The target is DNA damage-inducible protein I from Escherichia coli O157:H7.

Target sequence: MRIEVTIAKTSPLPAGAIDALAGELSRRIQYAFPDNEGHVSVRYAAANNLSVIGATKEDKQRISEILQETWESADDWFVSE

Starting minibinder sequence: PAEELKEKVSELYDKYDMKNEEDRRIFYIKALEVIEEAGKRATERQRKYLKFMYAKIKFLLDNGLEFSLEAFERFVDRHMN

A model of the two together, with the target as the first chain:
């Protein structure tokens, strides 16, 4: 499955946060779906969006919840230089 | 400073029904305004964390996701003092 997160260019993240988010989300997705390798992409685009390709409706919902939890636990993964 | 930011966002949080999508949307819009205002008096280091919080809340708003006041206040306590 493929997980694509886009961050709106009009509300950019600080330096390093795109990569940190991608890494942490990838780790949490791998933990939650160990038998199904999920490819995570985080990039800038025109809109804030989550797109999940090649997953069931139930898995898409769980991935959305994982993303929200990742955002709300930034202290675990966003270490400011 | 950190206490003023937490007080303003907490007051907004208490004012709106966060289970109601319209109220939650209004909360996000107003919380983004509070964060922008805080940036005018923030240090360069603090602006980095405000930028992160702004992007997070904008993402939650744009995707109809839920907000954790506890997580927000913990992040502010850790990074905005």
């Amino acid at each position: 499955m493929r997980i694509e997160v886009t961050i709106a260019k009009t509300s950019p993240l600080p330096a390093g946060a795109i990569d940190a988010l991608a890494g942490e989300l990838s780790r949490r997705i791998q933990y939650a779906f160990p038998d199904n390798e999920g490819h995570v992409s985080v990039r800038y685009a025109a809109a804030n969006n989550l797109s999940v390709i090649g997953a069931t409706k139930e898995d898409k919902q769980r991935i959305s919840e994982i993303l929200q939890e990742t955002w709300e636990s930034a202290d675990d993964w966003f270490v400011s230089e | 400073p950190a206490e003023e930011l937490k007080e303003k966002v907490s007051e907004l949080y208490d004012k709106y029904d966060m289970k109601n999508e319209e109220d939650r949307r209004i909360f996000y819009i107003k919380a983004l305004e509070v964060i922008e205002e805080a940036g005018k008096r923030a240090t360069e280091r603090q602006r980095k964390y405000l930028k992160f919080m702004y992007a997070k809340i904008k993402f939650l708003l744009d995707n109809g996701l839920e907000f954790s006041l506890e997580a927000f206040e913990r992040f502010v306590d850790r990074h905005m003092n």

All structures and binding outcomes here are computed predictions, not laboratory measurements.

## Trial 1

Are the binder swaps Y49->S, F59->Y and A71->R worth keeping?

Result: No, predicted binding declines sharply. S49 largely loses the tyrosine's packing against target F78 and S80. Y59 loses target V5, I7 and N49, perhaps because its hydroxyl suits this partly hydrophobic patch poorly. New salt bridges from R71 to target D75 and D76 do not compensate. The starting design remains the parent, on which the next swaps are made.

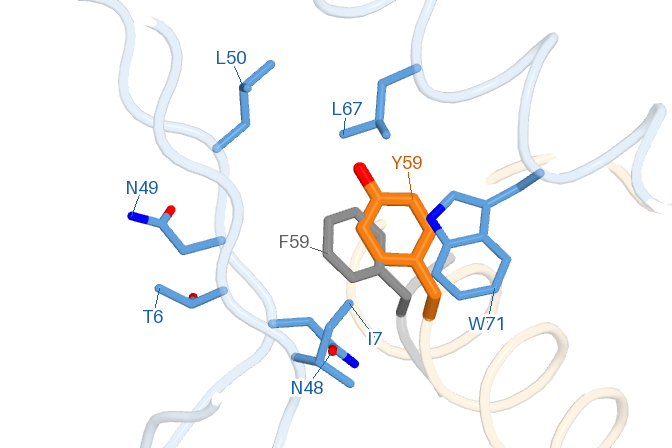
F59->Y near target I7, L67 and W71, with the old side chain gray, the new one orange and target residues blue. Here and below, any dashes link polar atoms that lie close in one sampled model; a bond that most other predictions lack is treated as absent in the text.

## Trial 2

True or false: with K48->F, Y49->L, K56->Y and D62->E, predicted binding falls below the parent's.

Result: True, by a wide margin. In the parent, K48 and D62 hydrogen-bond to target S80 and N48 respectively, and K56 forms a salt bridge with target E72. The variant cannot be placed reliably, so contacts cannot explain the loss.

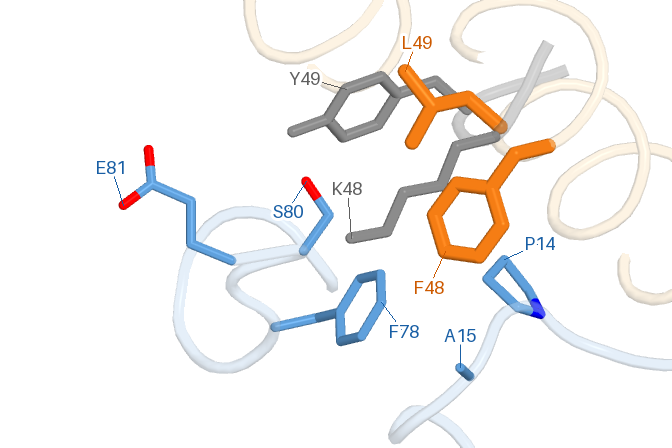
K48->F and Y49->L near target P14, F78 and S80.

## Trial 3

Do N63->Y, E66->S, F67->N and H79->Y tighten or loosen the modelled complex?

Result: They loosen it greatly and are dropped. The parent's N63, E66 and H79 hydrogen-bond to target N48, Q68 and D75 respectively. Bulky tyrosines might disrupt this polar edge, but the new arrangement is too uncertain to tell.

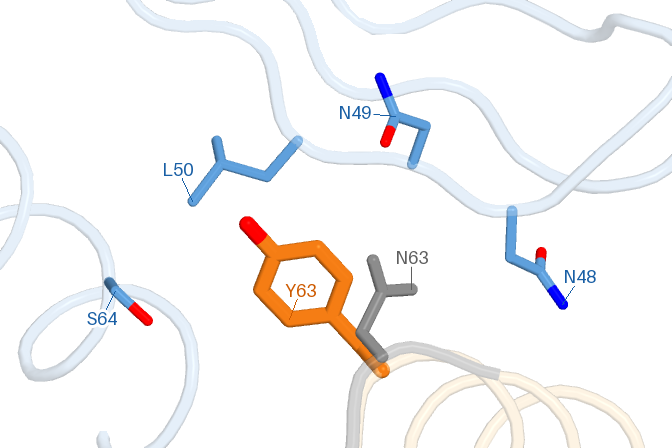
N63->Y near target N48, N49 and S64.

## Trial 4

Would K48->R, K51->Q and A55->S be worth adopting?

Result: Yes, predicted binding improves, making this the parent. R48 keeps the hydrogen bond to target S80. Q51 adds hydrogen bonds to the target backbone at P12 and L13, and S55 adds one at target S11 while still resting against L13. Satisfying this loop's backbone plausibly helps, though no swap is tested alone.

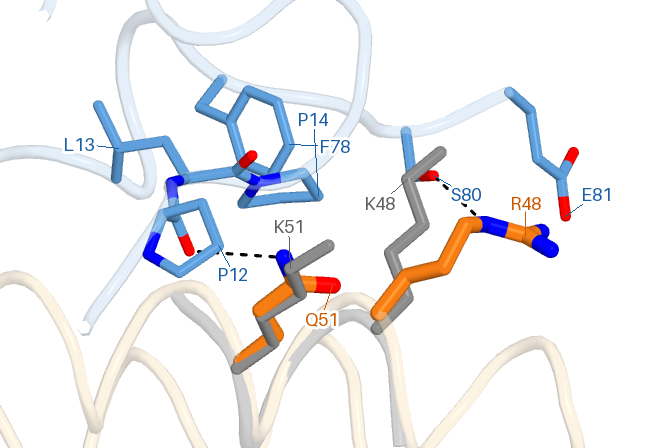
K51->Q and K48->R near target P12, L13, P14 and S80.

## Trial 5

True or false: D62->T and A71->H weaken predicted binding.

Result: True, severely, so the parent stays. T62 loses the aspartate's hydrogen bond to target N48. H71 gains one to the backbone of target E72, but binder R74 loses its salt bridge with target D75. Either loss could matter.

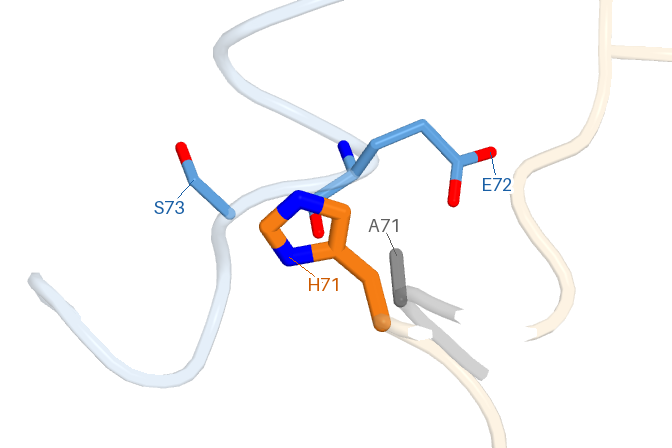
A71->H near target E72 and S73.

## Trial 6

In the model, do R48->I, S55->L, K58->L and S68->H tighten or loosen the complex?

Result: The modelled complex loosens greatly, and the swaps are discarded. L55 reaches target I7, N48 and W71, but binder positions 48, 55 and 68 lose their hydrogen bonds, and Y49 leaves target F78 and S80. Added hydrophobic bulk seems a poor substitute for those contacts.

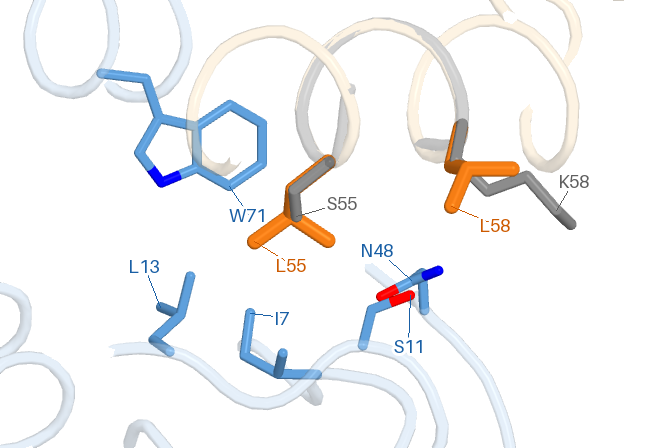
S55->L and K58->L near target I7, S11 and L13, with the old binder overlaid on the new pose.

## Trial 7

Do F52->P, D62->Y and N63->V deserve a place in the binder?

Result: No, predicted binding drops steeply, and no dependable arrangement emerges. The parent's F52 nestles among target L13, P14, A17, W71, A74, W77 and F78. Proline removes that ring and may distort the binder's third helix, while the other swaps replace hydrogen-bond partners of target N48.

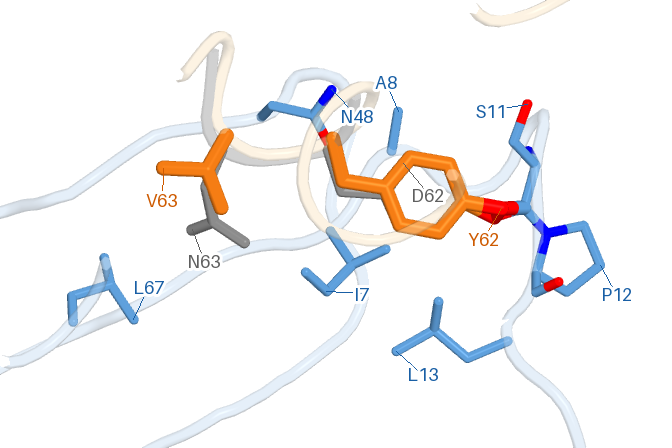
D62->Y and N63->V near target I7, S11 and N48, with the old binder overlaid on the new pose.

## Trial 8

True or false: with L60->W, the binder is predicted to bind less well than the parent.

Result: True, far less well. L60 only grazes target W71, whereas W60 presses against it and target Q68. Binder R48 trades its hydrogen bond to target S80 for a salt bridge with E81, and binder E66 loses its hydrogen bond to target Q68. The large ring may crowd its neighbours out of position.

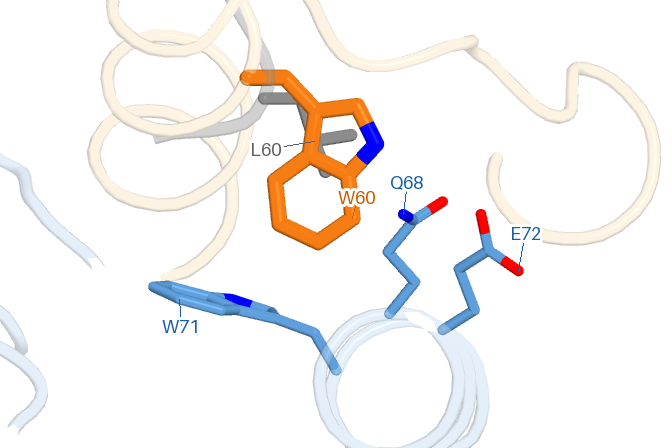
L60->W near target Q68, W71 and E72.

## Trial 9

Do S55->I and E66->N make the computed complex tighter or looser?

Result: Much looser, leaving the parent unchanged. Isoleucine lacks the hydroxyl that S55 offers the backbone of target S11. Like leucine earlier, it may be too bulky here, but neither is tested alone, and this variant's placement is uncertain.

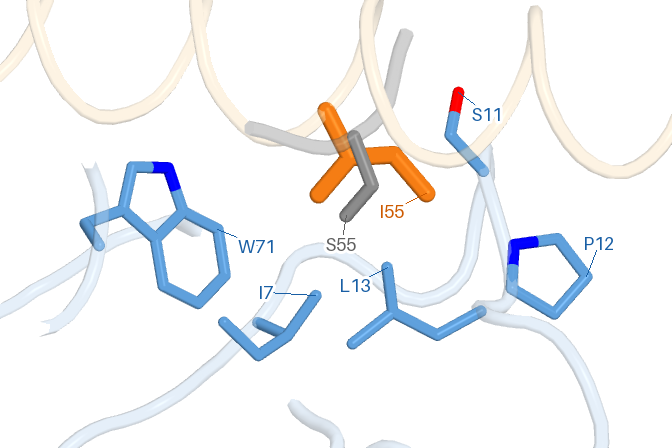
S55->I near target I7, S11 and L13.

## Trial 10

Are F52->N, K58->H and R74->N worth carrying forward?

Result: No, predicted binding is far weaker. Small, polar asparagine probably cannot fill the hydrophobic pocket that binder F52 occupies, and N74 lacks the charge that pairs with target D75. Without a trustworthy structure, the cause remains open.

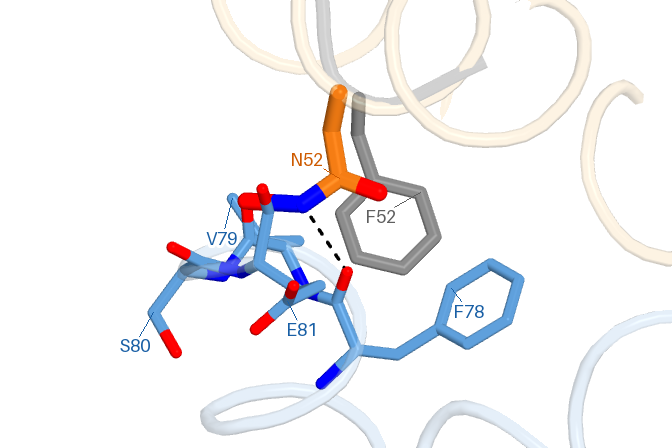
F52->N near target F78, V79 and S80, with the old binder overlaid on the new pose.

## Trial 11

True or false: R48->H, Q51->M, N63->T and F75->S reduce predicted binding.

Result: True, greatly, so none is kept. H48 and M51 make no lasting contact, giving up hydrogen bonds to target S80, P12 and L13. T63 touches target N48 and N49 but loses its hydrogen bond, and S75 lacks the ring that lay against target A74 and D75. The damage may be cumulative.

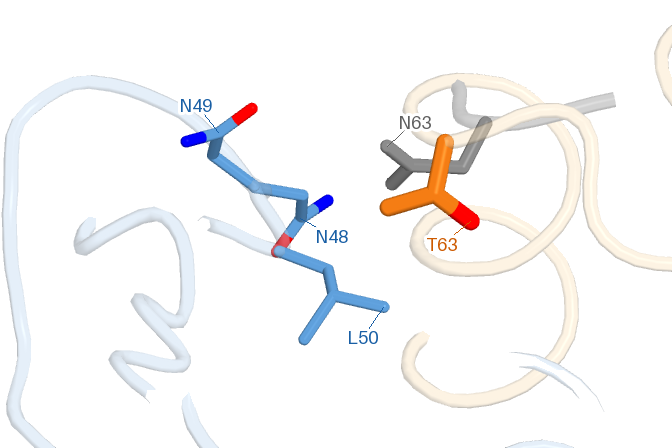
N63->T near target N48, N49 and L50.

## Trial 12

Does K56->A tighten or loosen the modelled complex?

Result: It tightens it and joins the parent. By this stage K56 has no salt bridge with target E72 and simply lies against target W71. Alanine keeps that contact, and binder H79 gains a hydrogen bond to the backbone of target F78. A methyl group may fit beside the tryptophan more easily than a long, charged chain.

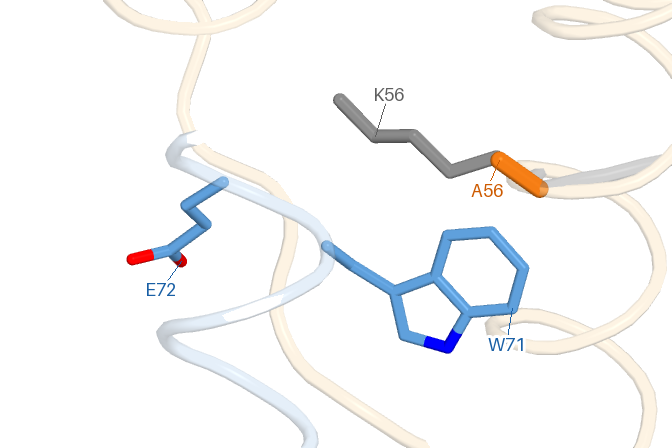
K56->A near target W71 and E72.

## Trial 13

If L60->M and L65->Y were adopted, would they be worth keeping?

Result: Yes, predicted binding improves slightly, and both enter the parent. The leucines only brush the target. M60 now settles against target W71, while Y65 hydrogen-bonds to target S64 and lies against Q68. Flexible methionine may fit where rigid tryptophan seems to crowd, though either swap could supply the gain.

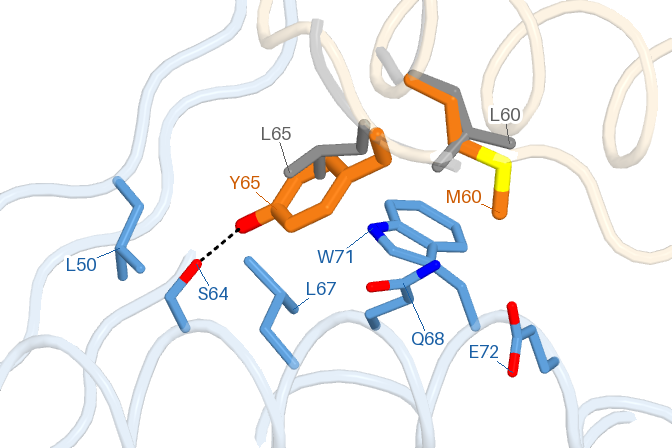
L65->Y and L60->M near target S64, Q68 and W71.

## Trial 14

True or false: G39->K leaves predicted binding weaker than the parent's.

Result: False; it is about the same, and the parent stays. Neither residue at this site in the binder's second helix makes lasting contact with the target. Contacts around target P12 and L13 shift with no clear net effect.

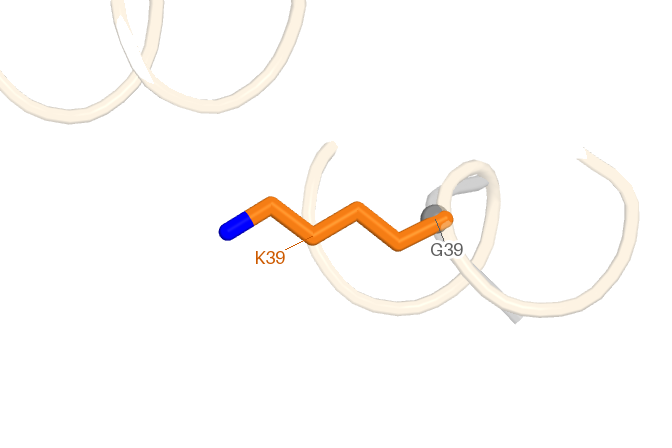
G39->K, with no target residue close enough to draw.

## Trial 15

Do E44->P, E66->R, L69->Y and R78->K tighten or loosen the predicted complex?

Result: They tighten it slightly, giving a new parent. R66 forms salt bridges with target E65 and E72 in place of a backbone hydrogen bond to target Q68. K78 adds a hydrogen bond to the backbone of target D75, although Y65 loses its own to target S64. P44 and Y69 make no lasting contact. Positive charge plausibly suits this acidic helix, but no swap is isolated.

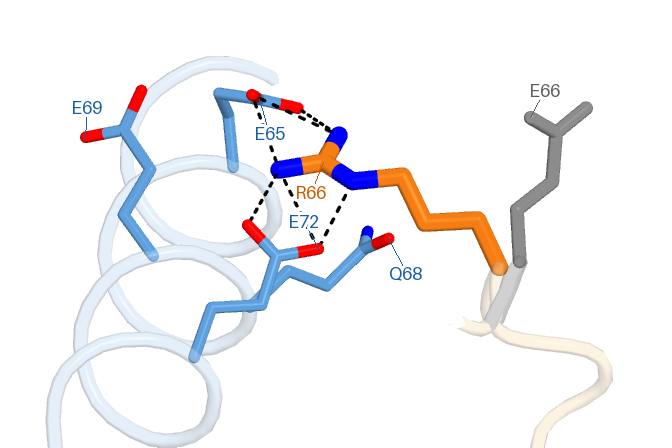
E66->R near target E65, Q68 and E72.

## Trial 16

Would S10->A, N20->D and R66->P be worth keeping?

Result: Not especially; predicted binding barely changes, so the parent stays. Binder positions 10 and 20 lie outside the interface. P66 gives up the salt bridges but rests against target Q68, and Y65 regains its hydrogen bond to target S64. Those salt bridges therefore appear replaceable.

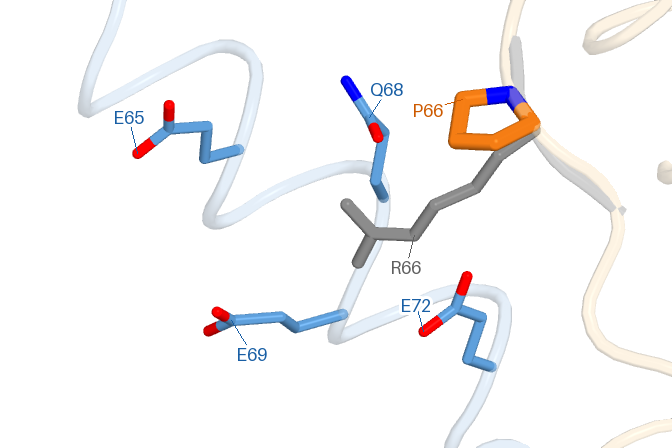
R66->P near target E65, Q68 and E72.

## What the target wants

The best design comes from trial 15 and also carries the swaps from trials 4, 12 and 13. It is predicted to bind far better than the start, with a confidently modelled interface.

Final sequence: PAEELKEKVSELYDKYDMKNEEDRRIFYIKALEVIEEAGKRATPRQRRYLQFMYSAIKFMLDNGYRFSYEAFERFVDKHMN

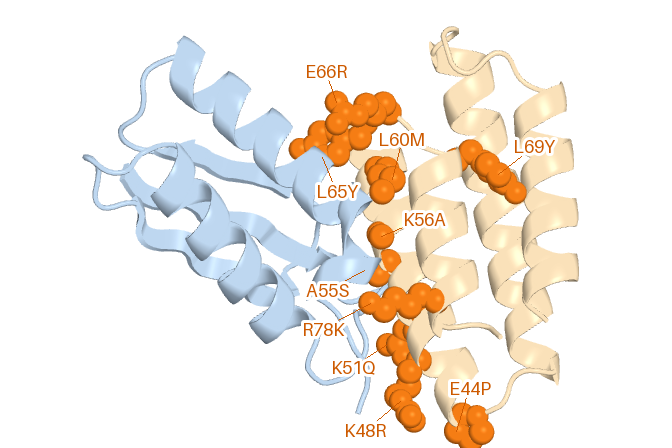
The final complex, with the target pale blue, the binder pale orange and side chains that differ from the start as orange spheres.

The predictions favor an aromatic core on the binder's third helix: Y49 against target F78 and S80, F52 between target L13, W71 and F78, and F59 against target V5, I7 and L67. Around it they favor hydrogen bonds, from R48 to target S80, from Q51 and small S55 to the target's S11–L13 backbone, and from D62 and N63 to target N48.

Beside target W71, they favor alanine at binder position 56 and disfavor tryptophan at 60, both shown by single swaps. Binder M60 and Y65 together help slightly. Positive R74 complements target D75, while charge at binder position 66 appears optional.

The predictions argue against replacing the core aromatics, putting bulky hydrophobic residues at 55 or stripping away the surrounding hydrogen bonds, although these warnings rest on combined swaps.